# Designing a nanobody against a Streptomyces nuclear transport factor 2 family protein

Target sequence: MTVEDFSEVTLRRQRVANDAMYAGDPEPFMAMWSRSEDVSLFGAFGPCKTGWPALSEVFRWVGGRFSNGAMRTEFEVVHAGTELAYTVGYERGELSVDGGPVGPVAIRVTQMYRAEEGQWRLIHRHGDFAPVDESPGR

Starting nanobody, numbered sequentially along the chain: EVQLVESGGGQVETGGSLRLSCQASGSTSSIIILAWFRQRPGKEREFVATINVGSGKTTYGSSVKGRFTISRDNAKSTVYLQMNSLKPEDTAVYYCYAMTRSGDSWGQGTQVTVSS

In silico complex, binder last:
Amino acid sequence: MTVEDFSEVTLRRQRVANDAMYAGDPEPFMAMWSRSEDVSLFGAFGPCKTGWPALSEVFRWVGGRFSNGAMRTEFEVVHAGTELAYTVGYERGELSVDGGPVGPVAIRVTQMYRAEEGQWRLIHRHGDFAPVDESPGR
Amino acid sequence: EVQLVESGGGQVETGGSLRLSCQASGSTSSIIILAWFRQRPGKEREFVATINVGSGKTTYGSSVKGRFTISRDNAKSTVYLQMNSLKPEDTAVYYCYAMTRSGDSWGQGTQVTVSS
């Protein structure tokens, strides 16, 4: 079985799905996920869940909060093995949350993917906002 | 497998209108969402509009909201983009896109040019 090219196919789809999510449509993002029980989310906007039913509820909820997104998906690390792949990067730009003012958003994102039936399916997302700015002492 | 063919591109003056069409063929019953994207000169491909084929929910990018309308004709497996109040900034290659759980498909693109 041949899996699609991670960088050229999967990550292009990821950018498409993220753009739709930040415009208030979570369905393209949700379509990228494995439907298994071993999927997990540590969400930047609060929820930490496992299993597809729980994740799907969170994605519909959080997607409904977003509007007017001008967000970019940036990949700092891209790695694809034979059965697992991952990205480390950012989703950042401007976004309205809960009908509030459009403002800057920067989310640090790690995502893991598993090869399933010729596609790279999402199995884990960890998103967070950077903590209070701390620098190594001098 | 889904194939997409766009049409309706062309040249138009600022303030004018165009209607793009995209004909889907193949495994069209598997489509989750249909969308339009565009690539402006020197820019990355960007989101324009989506329609969820199950719910009918539509979503728009901020730069086109209120001016562009996505719609579909289920009987013809066709998605449309009605573009009104066109600006020179709308000049781009417009792409039709379909997502299924088994993969995604892109059309070849159609050029829209908005002259001053």
């Amino acid at each position: 079985m041949t899996v699609e090219d991670f960088s050229e196919v999967t990550l292009r789809r990821q950018r498409v799905a993220n753009d739709a999510m930040y415009a208030g449509d979570p369905e393209p993002f949700m379509a990228m996920w494995s439907r298994s029980e071993d999927v997990s989310l540590f969400g930047a906007f609060g929820p930490c869940k496992t299993g597809w039913p729980a994740l799907s509820e969170v994605f519909r909820w959080v997607g409904g909060r977003f509007s007017n997104g001008a967000m970019r998906t940036e990949f700092e690390v891209v790695h694809a093995g034979t059965e697992l792949a991952y990205t480390v990067g950012y989703e950042r730009g401007e976004l309205s949350v809960d009908g509030g003012p459009v403002g800057p958003v920067a989310i640090r994102v790690t995502q893991m993917y598993r090869a399933e039936e010729g596609q790279w399916r999402l199995i884990h997302r960890h998103g967070d906002f950077a903590p209070v700015d701390e620098s190594p002492g001098r | 497998e889904v194939q997409l063919v766009e049409s309706g591109g062309g040249q138009v003056e600022t303030g004018g209108s165009l209607r793009l069409s995209c004909q889907a063929s193949g495994s069209t019953s598997s489509i989750i969402i249909l969308a339009w994207f565009r690539q402006r000169p020197g820019k990355e491909r960007e989101f324009v509009a989506t329609i969820n084929v199950g719910s009918g929910k539509t979503t728009y990018g901020s730069s086109v909201k209120g001016r562009f309308t996505i719609s579909r004709d289920n009987a013809k497996s066709t998605v449309y983009l009605q573009m009104n109040s066109l600006k020179p900034e709308d000049t781009a290659v417009y792409y039709c896109y379909a997502m299924t759980r088994s993969g995604d498909s892109w059309g070849q693109g159609t050029q829209v040019t908005v002259s001053s």

All structures here are models, and the binding effects estimated from them have not been tested experimentally.

## Arg101Gln

The binder's Arg101, in CDR3, hydrogen-bonds to the backbone of target Ala31 and Trp33, but lies against the like-charged Arg35 and Arg121. Would neutral glutamine suit this spot?

Computed binding goes down. Gln101 only grazes Arg121, and binder Ser102 loses its backbone hydrogen bond to target Gln119. The lost contacts probably outweigh any relief from repulsion.

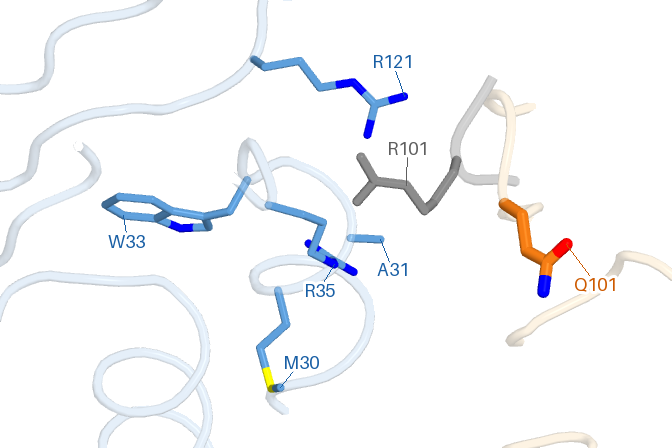
Arg101Gln near target Ala31, Trp33, Arg35 and Arg121, with the old side chain gray, the new one orange and target residues blue. Throughout, dashed lines are the polar contacts of just the one model drawn; the text goes by what most predictions agree on, which may be fewer bonds.

## Asp104Gly

In the same loop, Asp104 forms a salt bridge with target Arg13. What happens without its side chain?

Computed binding drops sharply, and the complex cannot be modeled reliably. Losing the negative charge and loosening the loop could both contribute.

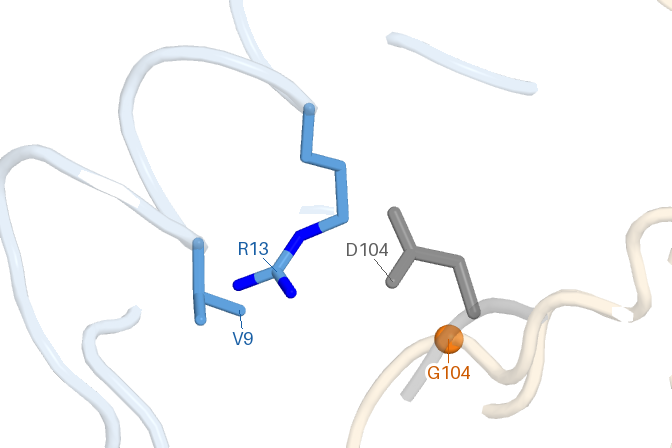
Asp104Gly beside target Val9 and Arg13.

## Asp104Glu

Glutamate keeps the charge that pairs Asp104 with target Arg13 and adds one carbon. How does the longer acid fare?

Here computed binding falls steeply. Glu104 switches to target Arg12 and touches Val9, while binder Phe37 leaves Val16 and Arg101 loses its bond to Ala31. The new salt bridge seems to come at the expense of other contacts.

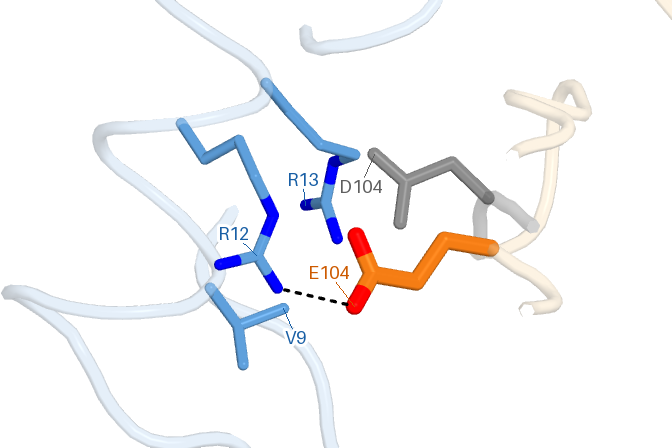
Asp104Glu with target Val9, Arg12 and Arg13.

## Thr59Asn

The binder's Thr59, in CDR2, rests on target Ala23. What does an amide do here?

Computed binding goes up, and this design becomes the parent for the next step. Asn59 keeps the Ala23 contact and adds a hydrogen bond to the backbone of Asp19, the likely source of the gain.

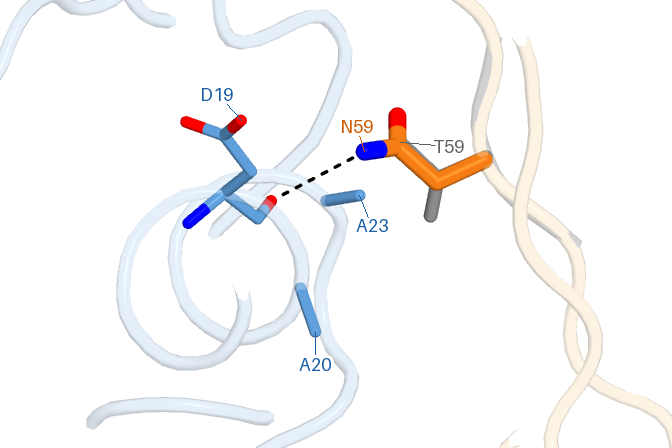
Thr59Asn near target Asp19 and Ala23, with the old binder laid onto the new pose.

## Lys57Ile

Also in CDR2, Lys57 hydrogen-bonds to the backbone of target Gly24. Can a nonpolar residue take its place?

The change raises computed binding and is carried forward. Ile57 gives up that bond and lies against target Asp25. A compact, branched side chain may settle on this loop more readily than flexible lysine.

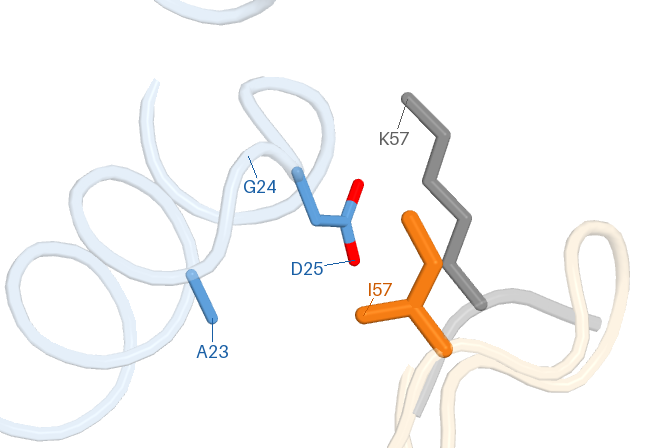
Lys57Ile beside target Gly24 and Asp25.

## Gly103Pro

Gly103 in CDR3 only brushes target Arg13 and Gln119. What if proline stiffens the backbone here?

Computed binding goes down a long way, so glycine stays. Pro103 just reaches Gln119, and binder Arg101 loses its hydrogen bonds to target Ala31, Trp33 and Arg121. Proline probably restricts the shape the loop needs.

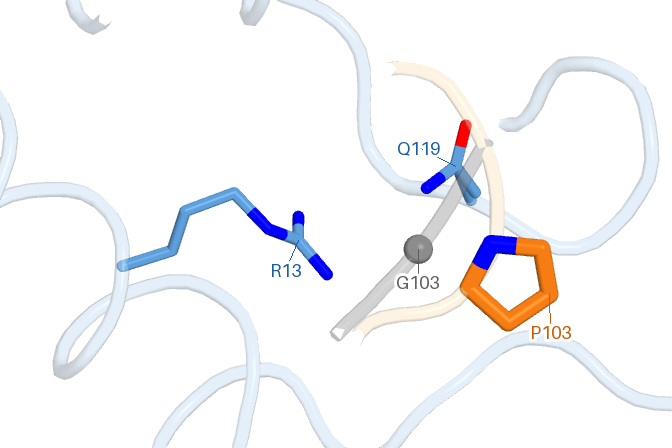
Gly103Pro with target Arg13 and Gln119.

## Met99Phe

Met99 in CDR3 sits against target Arg13 and Pro28. How does an aromatic ring compare?

Up goes computed binding, and Phe99 joins the parent. The ring keeps both contacts and adds Val16, Ala17 and Met32, apparently filling a largely nonpolar patch among the target's helices. The backbones of binder Thr100 and Gly103 now hydrogen-bond to Arg13. Arg101 lets go of Ala31, Trp33 and Arg35, so those contacts appear dispensable in this arrangement.

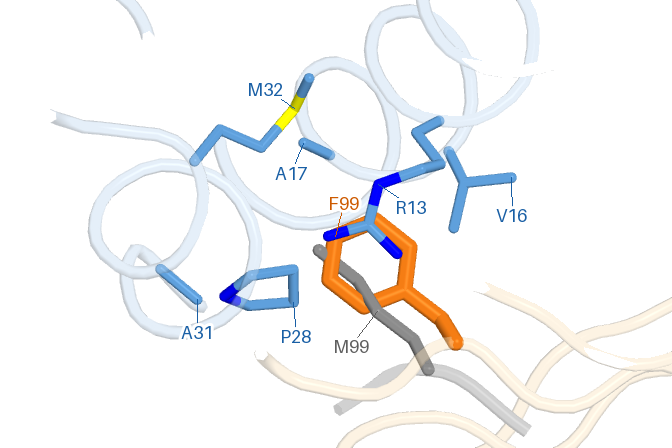
Met99Phe among target Arg13, Val16, Ala17, Pro28 and Met32.

## Asp104Ser

In this parent, Asp104 still touches target Arg13, though without a salt bridge. Will a small, neutral, polar residue serve?

The loss in computed binding is large, with no dependable model of the complex. Together with the glycine result, this suggests that negative charge matters near target Arg12 and Arg13, even without a direct pairing.

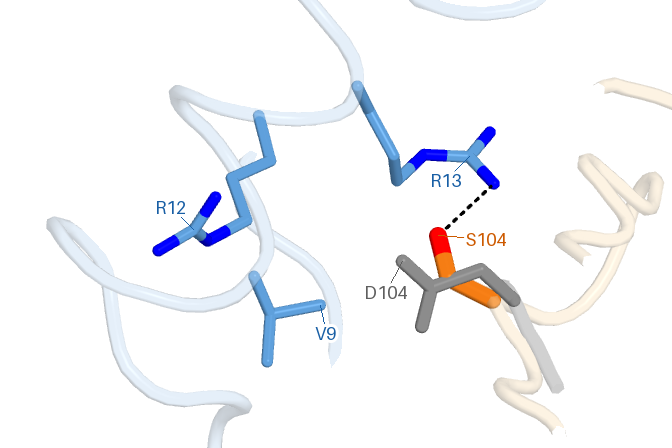
Asp104Ser near target Val9, Arg12 and Arg13.

## Tyr97Asp

Tyr97, at the start of CDR3, lies against target Arg12 and Val16. What comes of trading its ring for an acid?

Computed binding holds about level, and the parent keeps tyrosine. Asp97 hardly reaches Arg12, while binder Arg101 regains target Ala31, Trp33 and Arg35. These shifts may cancel out.

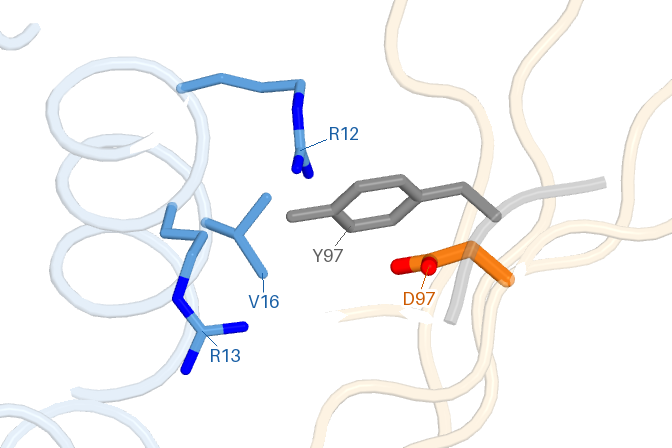
Tyr97Asp with target Arg12, Arg13 and Val16.

## Ile32Phe/Phe99Gly

Ile32 in CDR1 touches target Glu27 and Pro28, while Phe99 covers the patch around Val16 and Met32. What follows when one gains a ring and the other loses it?

Computed binding plunges, and no reliable bound arrangement emerges. Emptying the patch is a plausible cause, but crowding by Phe32 is possible too, and this step cannot separate them.

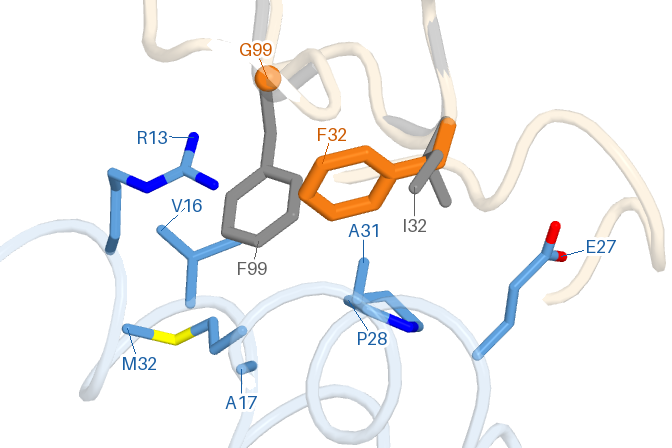
Ile32Phe/Phe99Gly laid onto the earlier design's pose, near target Val16, Glu27, Pro28 and Met32.

## Phe99Trp

Phe99 contacts target Arg13, Val16, Ala17, Pro28 and Met32. How does a larger ring system fit?

Computed binding goes down heavily, so phenylalanine remains. Trp99 touches the same residues, but binder Ile32 and Asn52 lose target Glu27, and Thr100 loses its bond to Arg13. Despite new contacts elsewhere, including a hydrogen bond from binder Ser55 to Asp25, the extra bulk seems to disturb the fit.

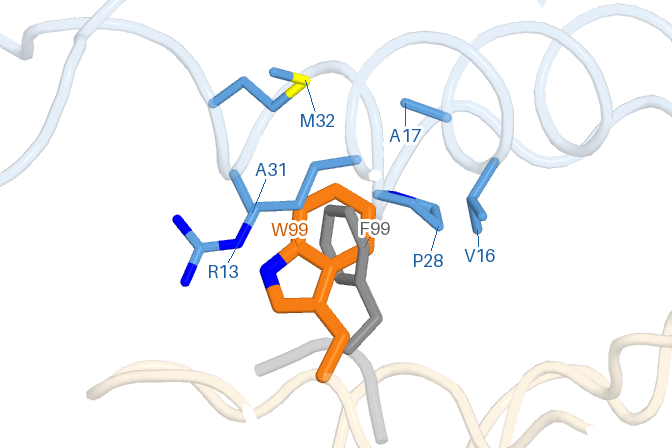
Phe99Trp among target Arg13, Val16, Ala17, Pro28 and Met32.

## Asn59Thr/Asp104Glu

By now Asn59 only skims target Asp19, and Asp104 rests on Arg13. What happens when threonine returns and the acid lengthens?

Computed binding rises, and both changes enter the parent. Thr59 lies against Asp19, while Glu104 touches Val9 and forms a salt bridge with Arg12. Binder Phe37 also gains Arg12, and Ile57 gains Ala23.

Neither change can take sole credit. Glu104 made the same contacts in the starting design, where computed binding fell steeply, so its effect probably depends on the surroundings, which now include Ile57 and Phe99.

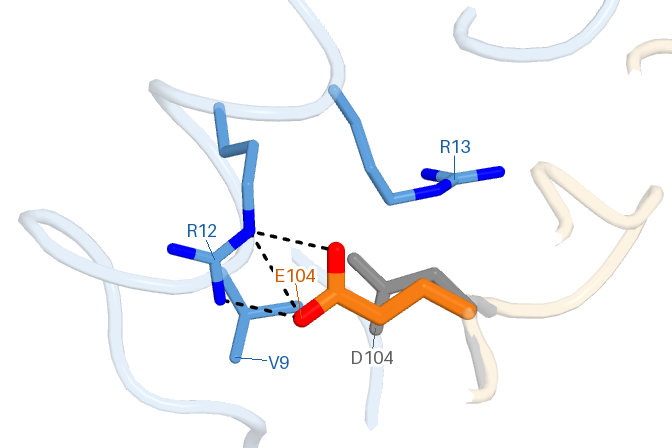
The Asp104Glu change of this pair, with target Val9, Arg12 and Arg13.

## Phe99Met

Phe99 still spans the target patch from Arg13 to Met32. How does the original methionine do in this setting?

The reversal lowers computed binding and is dropped. Met99 reaches most of the patch but misses Ala17. Binder Arg101 gains hydrogen bonds to Arg13 and Ala31, but loses a salt bridge with target Glu27 and moves near the like-charged Arg35. Again, phenylalanine appears to fill the space better.

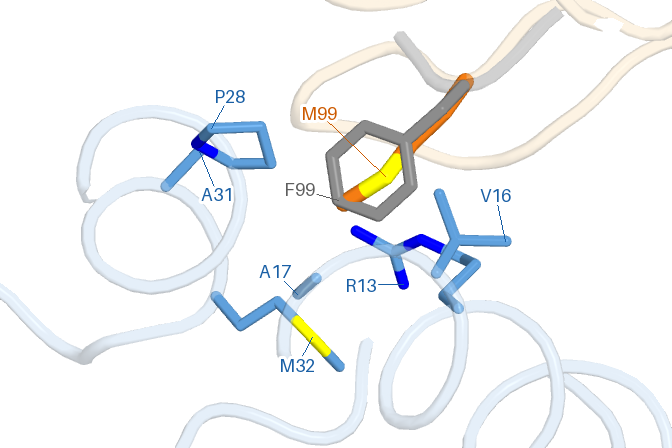
Phe99Met among target Arg13, Val16, Ala17, Pro28 and Met32.

## Asn52Glu

Asn52 in CDR2 hydrogen-bonds to target Asp25 and Glu27. What does a negative charge do here?

Computed binding sinks far below the parent's. The nanobody docks differently, with Glu52 paired to target Arg12. Repulsion from the two acids probably disfavors the earlier arrangement.

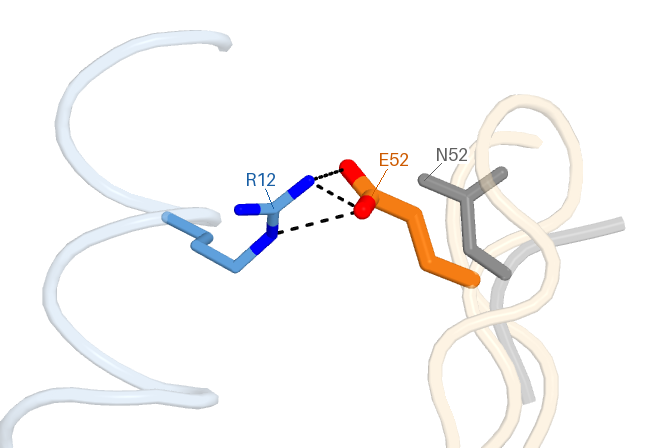
Asn52Glu with target Arg12, the old binder laid onto the new pose.

## Thr59His

The binder's Thr59 lies against target Asp19. Does histidine make a difference?

Computed binding is essentially unchanged, and threonine stays. His59 touches both Asp19 and Ala23, and target Val16 trades contact with binder Ile33 for Tyr97. The position seems to accept several polar side chains.

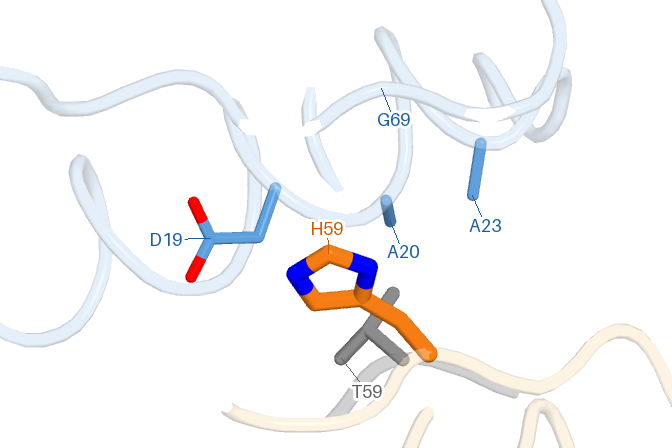
Thr59His near target Asp19 and Ala23.

## The final design

The best design carries Lys57Ile/Met99Phe/Asp104Glu, with position 59 back at threonine. Its computed binding is far above the start's, and its interface is modeled with confidence.

Final sequence: EVQLVESGGGQVETGGSLRLSCQASGSTSSIIILAWFRQRPGKEREFVATINVGSGITTYGSSVKGRFTISRDNAKSTVYLQMNSLKPEDTAVYYCYAFTRSGESWGQGTQVTVSS

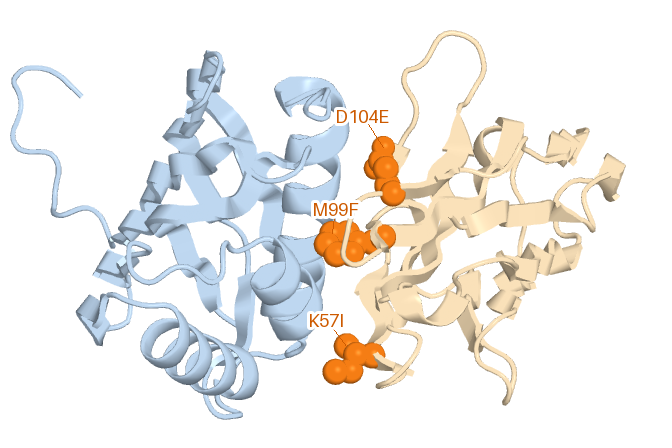
The whole final complex, with the target pale blue, the binder pale orange and side chains that differ from the start as orange spheres.

## What this target wants from a binder

The predictions favor phenylalanine at binder position 99, covering target Arg13, Val16, Ala17, Pro28 and Met32. Methionine appears to underfill this patch and tryptophan to crowd it.

Near target Arg12 and Arg13, they favor an acid at binder 104 over glycine or serine. Aspartate suits the starting design, while glutamate appears in the best one, so check its length in context. They also favor arginine over glutamine at 101, and glycine over proline at 103 in a loop whose backbone bonds to the target.

Around target Asp25 and Glu27, the models prefer a neutral hydrogen-bonding residue at binder 52 and isoleucine at 57. Positions 59 and 97 look more tolerant. The changes they argue against most strongly are an acid at 52, proline at 103, excess bulk at 99 and loss of the charge at 104.